# Mutations in a minibinder against a Hymenobacter response regulator receiver domain

The target is a response regulator receiver domain-containing protein from Hymenobacter.

Target sequence: MKKVLLIVDDEPAMRLILEHYFGTDYQVVTKANGPEAVQWLESGNCPAAIVADYSMPVMNGARFIQRIRADKVCHSVPLIILSGKDSSSTRIECLKMGADDYQIKPFSPEELALRLQNLLNRVRA

Starting minibinder sequence: MSRRERRRREEKIKLIQELEKEIERLLDKAERVKENDGDDDEVESLLNKIKQAFDYIQELLQNQ

The predicted pose of the binder on its target:
């Protein structure tokens, strides 16, 4: 069974890229926004990891991190934030709120995969 | 050319076409944002998404 990877990004191009790249090794679930991702979690689903865009409509990345870390089941799930802005204040905010990593777009899918694998290895330990 | 190779090529072409379509949409959105309020941070974010998609297309093209 492949591990489930939840991708949350409002841009179809990003969902296409990540689904294509990670689909070989993960069961990829994509959602276009935070509320849809939260609804999926509330339906009894918990992924092995989450990659979420910071700049999403309705529920930005900071609000999304807060919601995930408050979840009774999924509060410890590895969570990487992707951002189109190279802002140290936004990075610090995300990390303080509980994100495990923060990556700037454009990013290397290979590097993201390695960072994701490192986080998943720590969960098993 | 094998059946597996033909399928992979067709999937790659379809993905490139979809990404090109999304790049055009993102360019239009960035132009509208600039025209309406000039939010430099939002424009920068959109341009980085465009570059991400363009870079991935280049990677797909180079794997032949």
């Amino acid at each position: 069974m492949k591990k489930v990877l939840l991708i949350v990004d409002d841009e179809p191009a990003m969902r296409l890229i990540l689904e294509h790249y990670f689909g070989t090794d993960y069961q990829v679930v994509t959602k276009a926004n935070g509320p849809e991702a939260v609804q999926w979690l509330e339906s009894g689903n918990c992924p092995a990891a989450i990659v979420a865009d910071y700049s999403m409509p309705v529920m930005n990345g900071a609000r999304f991190i807060q919601r995930i870390r408050a979840d009774k089941v999924c509060h410890s799930v590895p969570l990487i934030i992707l951002s189109g802005k190279d802002s140290s204040s936004t990075r610090i905010e995300c990390l303080k709120m509980g994100a495990d990593d923060y990556q700037i777009k454009p990013f290397s899918p290979e590097e993201l995969a390695l960072r994701l694998q490192n986080l998943l290895n720590r969960v098993r330990a | 050319m094998s059946r597996r190779e033909r399928r992979r090529r067709e999937e790659k072409i379809k993905l490139i076409q979809e990404l090109e379509k999304e790049i055009e949409r993102l360019l239009d959105k960035a132009e509208r944002v600039k025209e309406n309020d000039g939010d430099d941070d939002e424009v920068e974010s959109l341009l980085n998404k465009i570059k991400q998609a363009f870079d991935y297309i280049q990677e797909l093209l180079q794997n032949q």

All structures and changes in binding described here are computed predictions, and none has been confirmed by measurement.

## 1. K29A and Q52N

Together, K29A and Q52N give a far poorer predicted binder than the starting design, which remains the working design. Binder Lys29, on helix 1, forms a salt bridge with target Glu11. Binder Gln52, on helix 2, lies against target Met14, Pro106 and Phe107 and hydrogen-bonds to the Phe107 backbone. Alanine removes the charge and the shorter asparagine may not reach that backbone, but the variant cannot be placed reliably enough to tell.

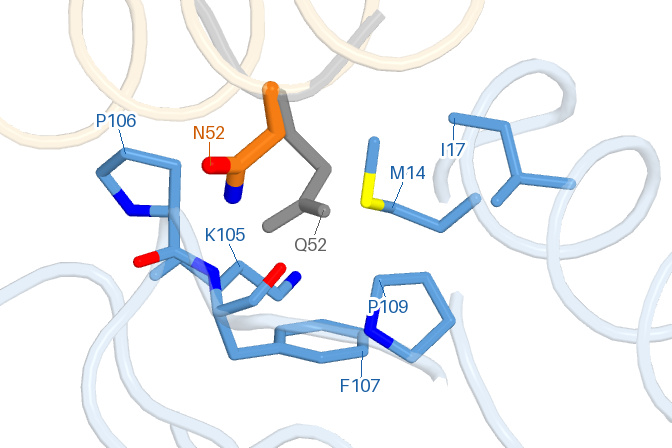
Q52N overlaid on the earlier pose near target Met14, Pro106 and Phe107, with the old side chain gray, the new one orange and target residues blue. These views use one predicted model apiece and draw its polar contacts as dashes; the text goes by what most predictions agree on, which may be fewer bonds.

## 2. L19F and K29Y

The variant carrying L19F and K29Y is a much poorer predicted binder and is set aside. Binder Leu19 sits on helix 1 against a nonpolar patch of target Ala13, Leu16 and Ile17, which a phenyl ring might crowd. Tyrosine at binder position 29 also lacks the charge to pair with target Glu11. The new binding mode is uncertain, and either mutation could be responsible.

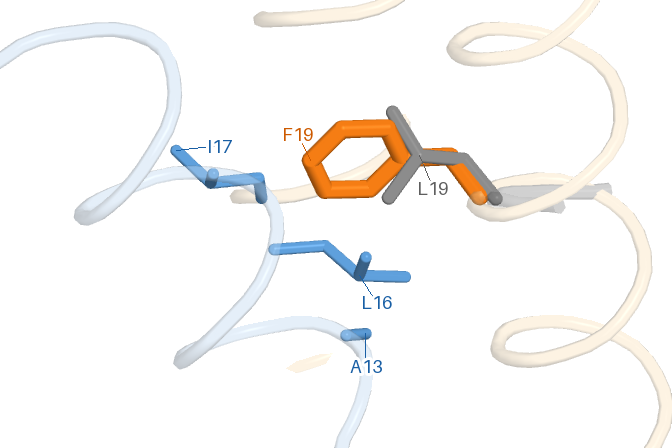
L19F overlaid on the earlier pose, with target Ala13, Leu16 and Ile17.

## 3. E18K and Y56W

E18K with Y56W also yields a far poorer predicted binder, and neither is kept. Binder Glu18 only grazes target Leu16, whereas binder Tyr56, on helix 2, rests against target Ile17, His20, Tyr21 and Pro109 and hydrogen-bonds to His20. Tryptophan is bulkier and lacks the hydroxyl, making it the likelier cause, although no dependable model of the complex emerges.

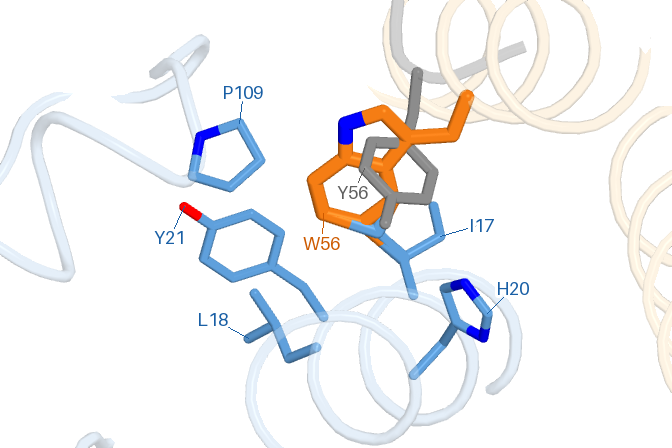
Y56W with target Ile17, His20, Tyr21 and Pro109.

## 4. K29L, N48Y and Q52L

With K29L, N48Y and Q52L, the variant is neither a better nor a poorer predicted binder, so the working design stands. Binder Leu29 gives up the salt bridge to target Glu11. Binder Asn48 touches target Pro106 and hydrogen-bonds to the Gly84 backbone, while its replacement, tyrosine, covers target Met14, Lys105 and Pro106. Binder Leu52 loses the bond to target Phe107 and lies against Met14 and Ile17.

Elsewhere, binder Arg25 settles against target Pro12, and binder Tyr56 loses its packing with target His20. New nonpolar contact appears to offset the lost polar interactions.

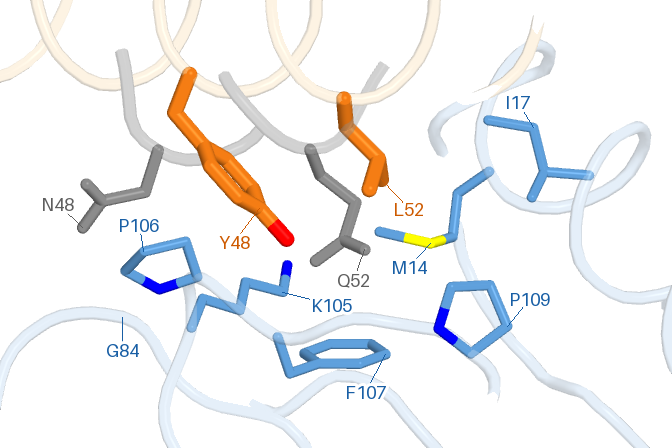
Q52L and N48Y among target Met14, Ile17, Gly84, Lys105, Pro106 and Phe107.

## 5. L19S, R25I and K51Y

A poorer predicted binder results from L19S, R25I and K51Y, and all are dropped. Binder Arg25 has only marginal contact with target Pro12, and binder Lys51 leans on target Pro106. A small, polar serine in place of binder Leu19 would leave target Ala13, Leu16 and Ile17 less well covered. This is a plausible cause, but the variant's position on the target is unresolved.

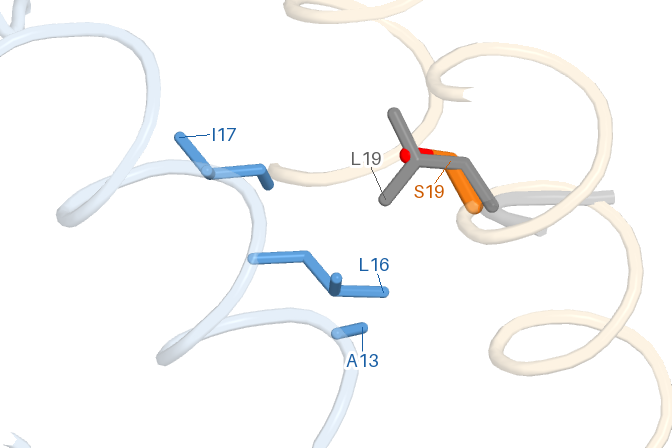
L19S superimposed on the earlier pose beside target Ala13, Leu16 and Ile17.

## 6. L26F and Y56H

L26F and Y56H make the design a far poorer predicted binder and are not retained. Binder Leu26 just brushes target Glu11 and Ala13. Histidine at binder position 56 is shorter and more polar than tyrosine, and may fill the site around target Ile17, His20, Tyr21 and Pro109 less well. With no trustworthy new contacts, an effect of the added phenyl ring cannot be excluded.

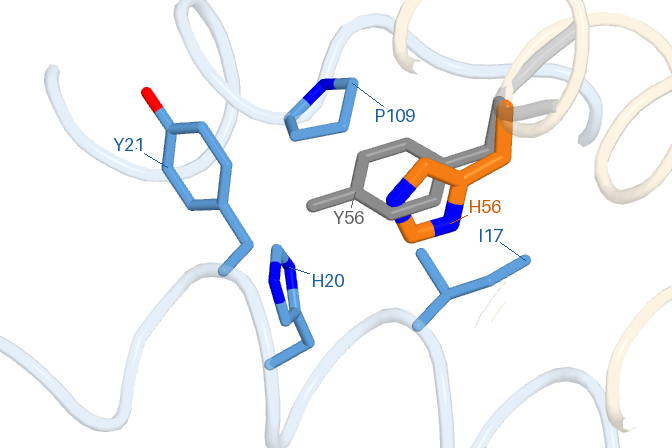
Y56H overlaid on the earlier pose, with target Ile17, His20, Tyr21 and Pro109.

## 7. K34R and E59Y

The combination of K34R and E59Y is a better predicted binder and becomes the working design. Binder position 34 makes no lasting contact with the target as lysine or arginine. Binder Glu59, on helix 2, makes none either, but Tyr59 rests against target Tyr21. This aromatic contact extends the surface covered by binder Tyr56 and probably explains the gain, though E59Y is not tested alone.

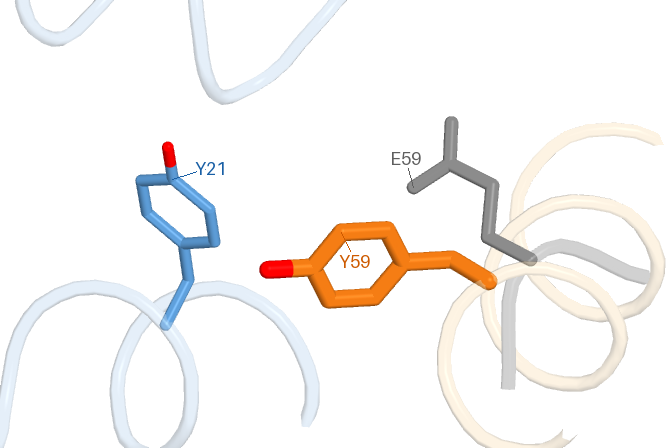
E59Y beside target Tyr21.

## 8. S45E and A53S

Adding S45E and A53S produces a much poorer predicted binder, so both are discarded. On helix 2, binder Ser45 has no persistent target contact, and binder Ala53 lightly touches target Ala13 and Ile17. A hydroxyl at position 53 may be unfavorable beside these nonpolar residues. The modelled complex is too uncertain to establish this.

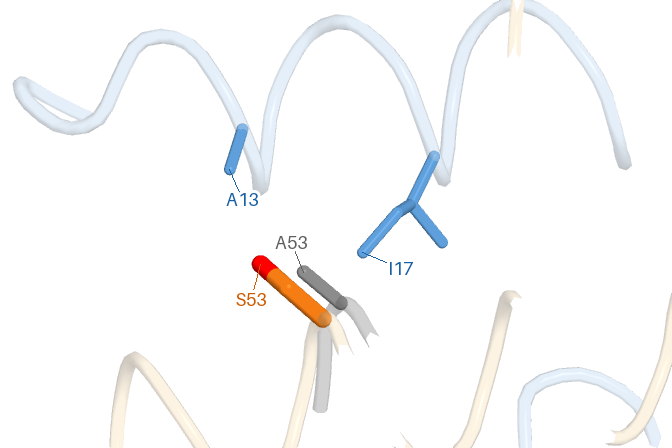
A53S next to target Ala13 and Ile17.

## 9. S45E and L61Q

S45E paired with L61Q is about as good a predicted binder as the working design, which is kept. Binder Glu45 only skims target Ser55 and Lys85, and binder position 61 has no consistent target contact before or after. Binder Glu18 loses its contact with target Leu16. That S45E is tolerated here suggests A53S caused the loss in step 8.

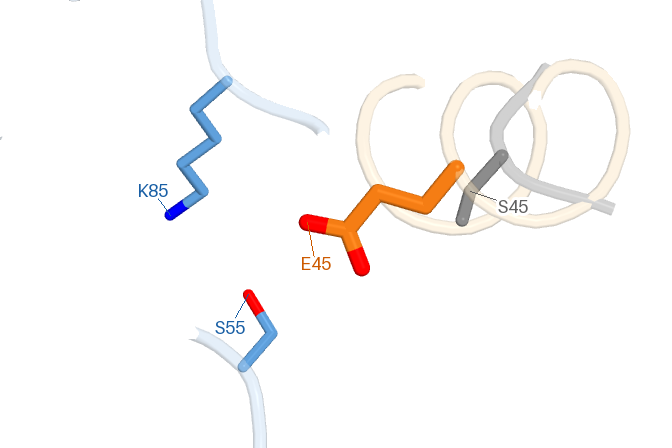
S45E near target Ser55 and Lys85.

## 10. E22K and R25A

The E22K and R25A variant is a far poorer predicted binder and is not carried forward. In the current working design, binder Glu22 lies against target Pro12 and Ala13, close to the like-charged Glu11, while binder Arg25 forms a salt bridge with Glu11. Lysine might be expected to relieve the repulsion, but alanine removes the bridge. No reliable arrangement is found, and the two effects cannot be separated.

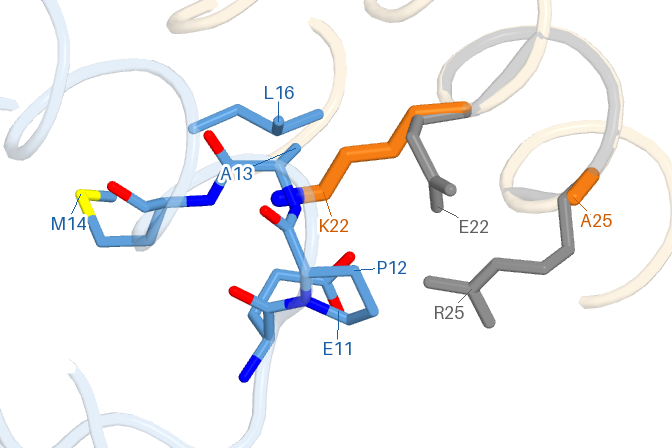
E22K and R25A superimposed on the earlier pose near target Glu11, Pro12 and Ala13.

## 11. L15F, E22M and Q52E

L15F, E22M and Q52E together give a much poorer predicted binder, and the working design is unchanged. Binder Leu15 contacts target Leu16 and His20, and binder Glu22 contacts target Pro12 and Ala13. Glutamate at binder position 52 keeps the shape of glutamine but cannot donate a hydrogen bond to the target Phe107 backbone, and would put a charge beside Met14 and Pro106. That may contribute, although the variant's placement is unclear.

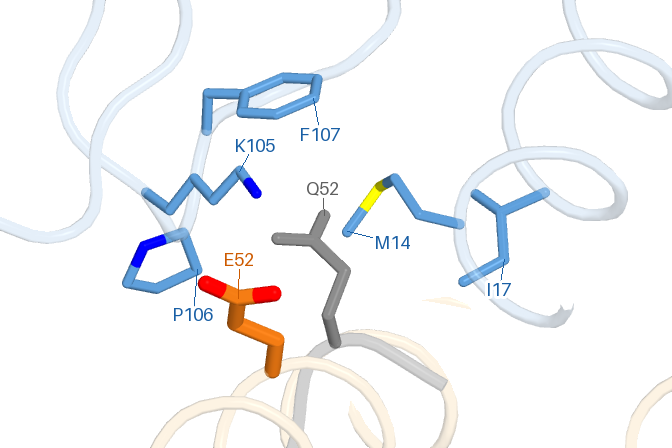
Q52E among target Met14, Pro106 and Phe107.

## 12. E22F, Q52E and Y56F

Combining E22F, Q52E and Y56F again makes a far poorer predicted binder, and none is adopted. Binder Tyr56 hydrogen-bonds to target His20 and, in this working design, the Tyr21 backbone, and phenylalanine has no hydroxyl for such bonds. The variant also repeats the charge at binder position 52 and adds bulk where binder Glu22 meets target Pro12 and Ala13. Without a credible model of the complex, no single mutation can be blamed.

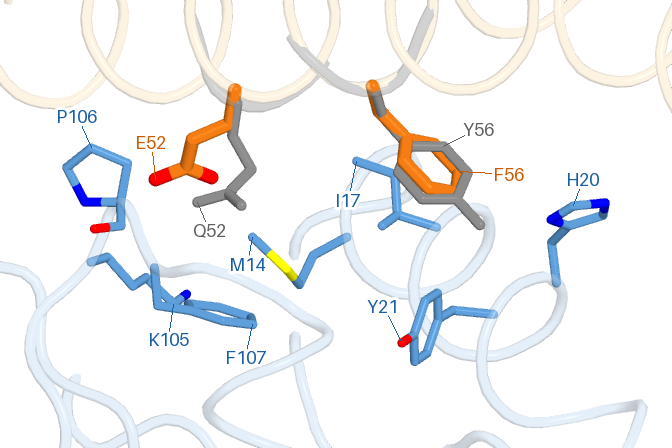
Q52E and Y56F overlaid on the earlier pose, with target Met14, His20, Tyr21 and Phe107.

## 13. L19V and Y56F

With L19V and Y56F, the design is a far poorer predicted binder, and both are dropped. The shorter binder Val19 no longer keeps contact with target Ala13, Leu16 and Ile17. Binder Phe56 still meets target Ile17, His20 and Tyr21, but loses Pro109 and the hydrogen bonds.

Binder Lys29 gains a salt bridge to target Glu11, binder Lys49 trades Glu11 for target Asp10 and Asp53, and binder Glu22 is no longer close to Glu11. These shifts apparently cannot make up for trimming two closely fitted side chains.

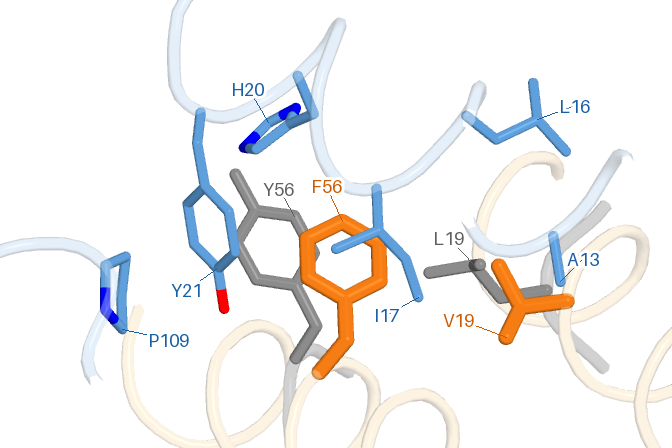
Y56F and L19V with target Ala13, Leu16, Ile17, His20, Tyr21 and Pro109.

## 14. D41Q and Y59D

D41Q with Y59D is a poorer predicted binder and is set aside. Binder Asp41, on helix 2, forms a salt bridge with target Lys85, which the neutral glutamine merely touches. Binder Asp59 loses the contact that tyrosine makes with target Tyr21, in keeping with the interpretation of step 7. Either loss could explain the decline, which occurs despite a new salt bridge from binder Lys49 to target Asp10.

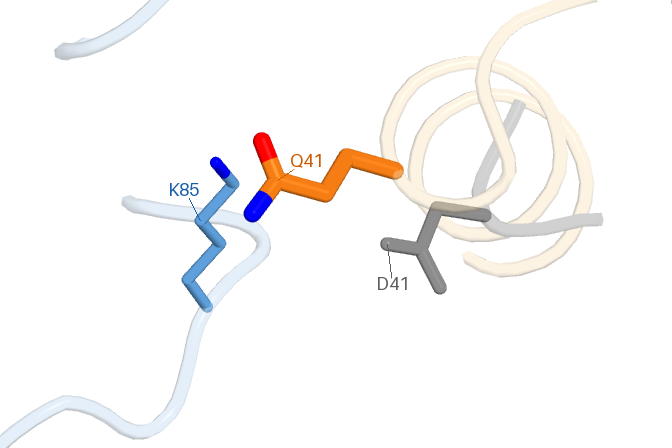
D41Q beside target Lys85.

## 15. Q52H, Y56K and Y59E

A far poorer predicted binder comes from Q52H, Y56K and Y59E, so the working design stays. These mutations alter the stretch of binder helix 2 that covers target Met14, Ile17, Tyr21 and Phe107. Charged side chains replace both tyrosines, and histidine may not reproduce the bond from binder Gln52 to the target backbone. Lost aromatic packing is a reasonable explanation, but the binding mode is undetermined.

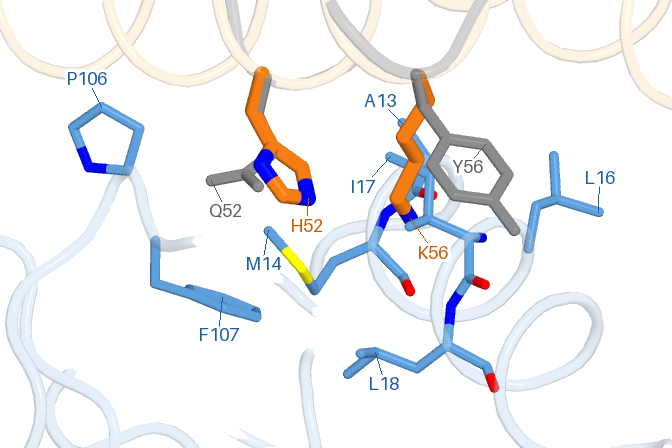
Y56K and Q52H superimposed on the earlier pose near target Met14, Ile17, Pro106 and Phe107.

## 16. K29R, N48A and K49T

K29R, N48A and K49T give a far better predicted binder, which becomes the working design. Binder Lys29 has no stable target contact in the preceding working design, whereas Arg29 forms a salt bridge with target Glu11. Binder Ala48 touches target Lys105, where Asn48 touches Pro106. Binder Thr49 gives up the lysine's salt bridge to target Glu11, but still lies against it and now meets Met14.

Binder Arg25 and Leu26 also lose their interactions with target Glu11, and the like-charged binder Glu22 is no longer near it. Arginine seems to take over the charge pairing, while the smaller side chains may let helix 2 fit more snugly. Their separate contributions are unknown.

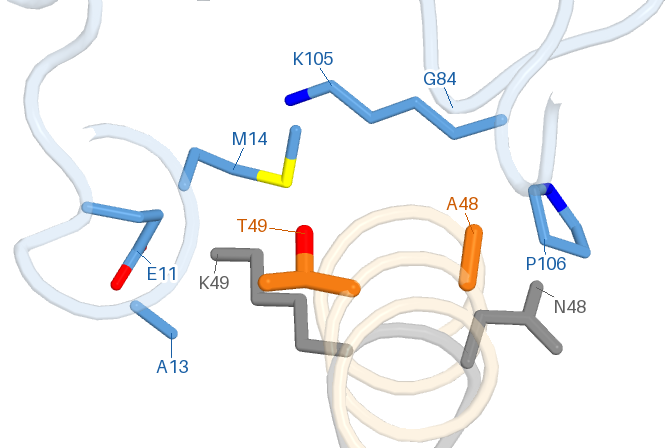
K49T and N48A with target Glu11, Met14, Lys105 and Pro106.

## The final design and what the target favors

The best design carries K34R and E59Y from step 7 and K29R, N48A and K49T from step 16. It is a far better predicted binder than the starting design, with a confidently modelled interface.

Final sequence: MSRRERRRREEKIKLIQELEKEIERLLDRAERVRENDGDDDEVESLLATIKQAFDYIQYLLQNQ

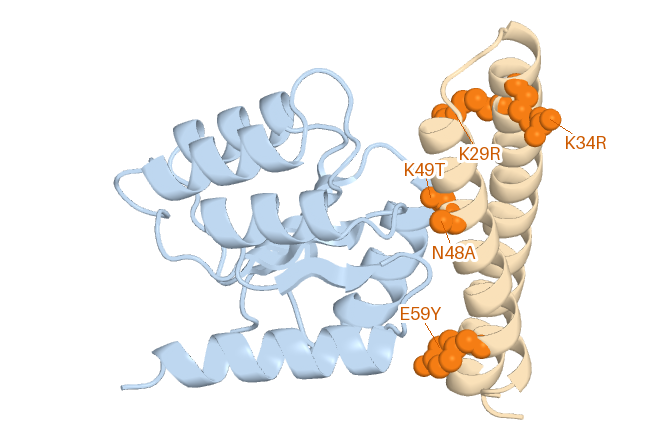
The final complex, with the target pale blue, the binder pale orange and side chains that differ from the start as orange spheres.

The predictions favor close, mostly nonpolar coverage of the target helix from Ala13 to Tyr21. Binder Leu15 and Leu19 supply it from helix 1, and Tyr56 and Tyr59 from helix 2, with Tyr56 also hydrogen-bonding to target His20. Every variant that replaces binder Leu19, Glu22 or Tyr56 is a poorer predicted binder, although each carries other mutations too.

At the target loop from Lys105 to Phe107, the predictions favor binder Gln52 with its backbone hydrogen bond, though leucine is tolerated in one combination. Small side chains at binder positions 48 and 49 and complementary charges complete the best design, with binder Arg29 meeting target Glu11 and binder Asp41 meeting target Lys85.

The changes to avoid, as far as combined mutations can show, are resizing binder Leu19, altering the ring or hydroxyl of Tyr56, placing an acid at position 52 or 59, and adding a hydroxyl at position 53.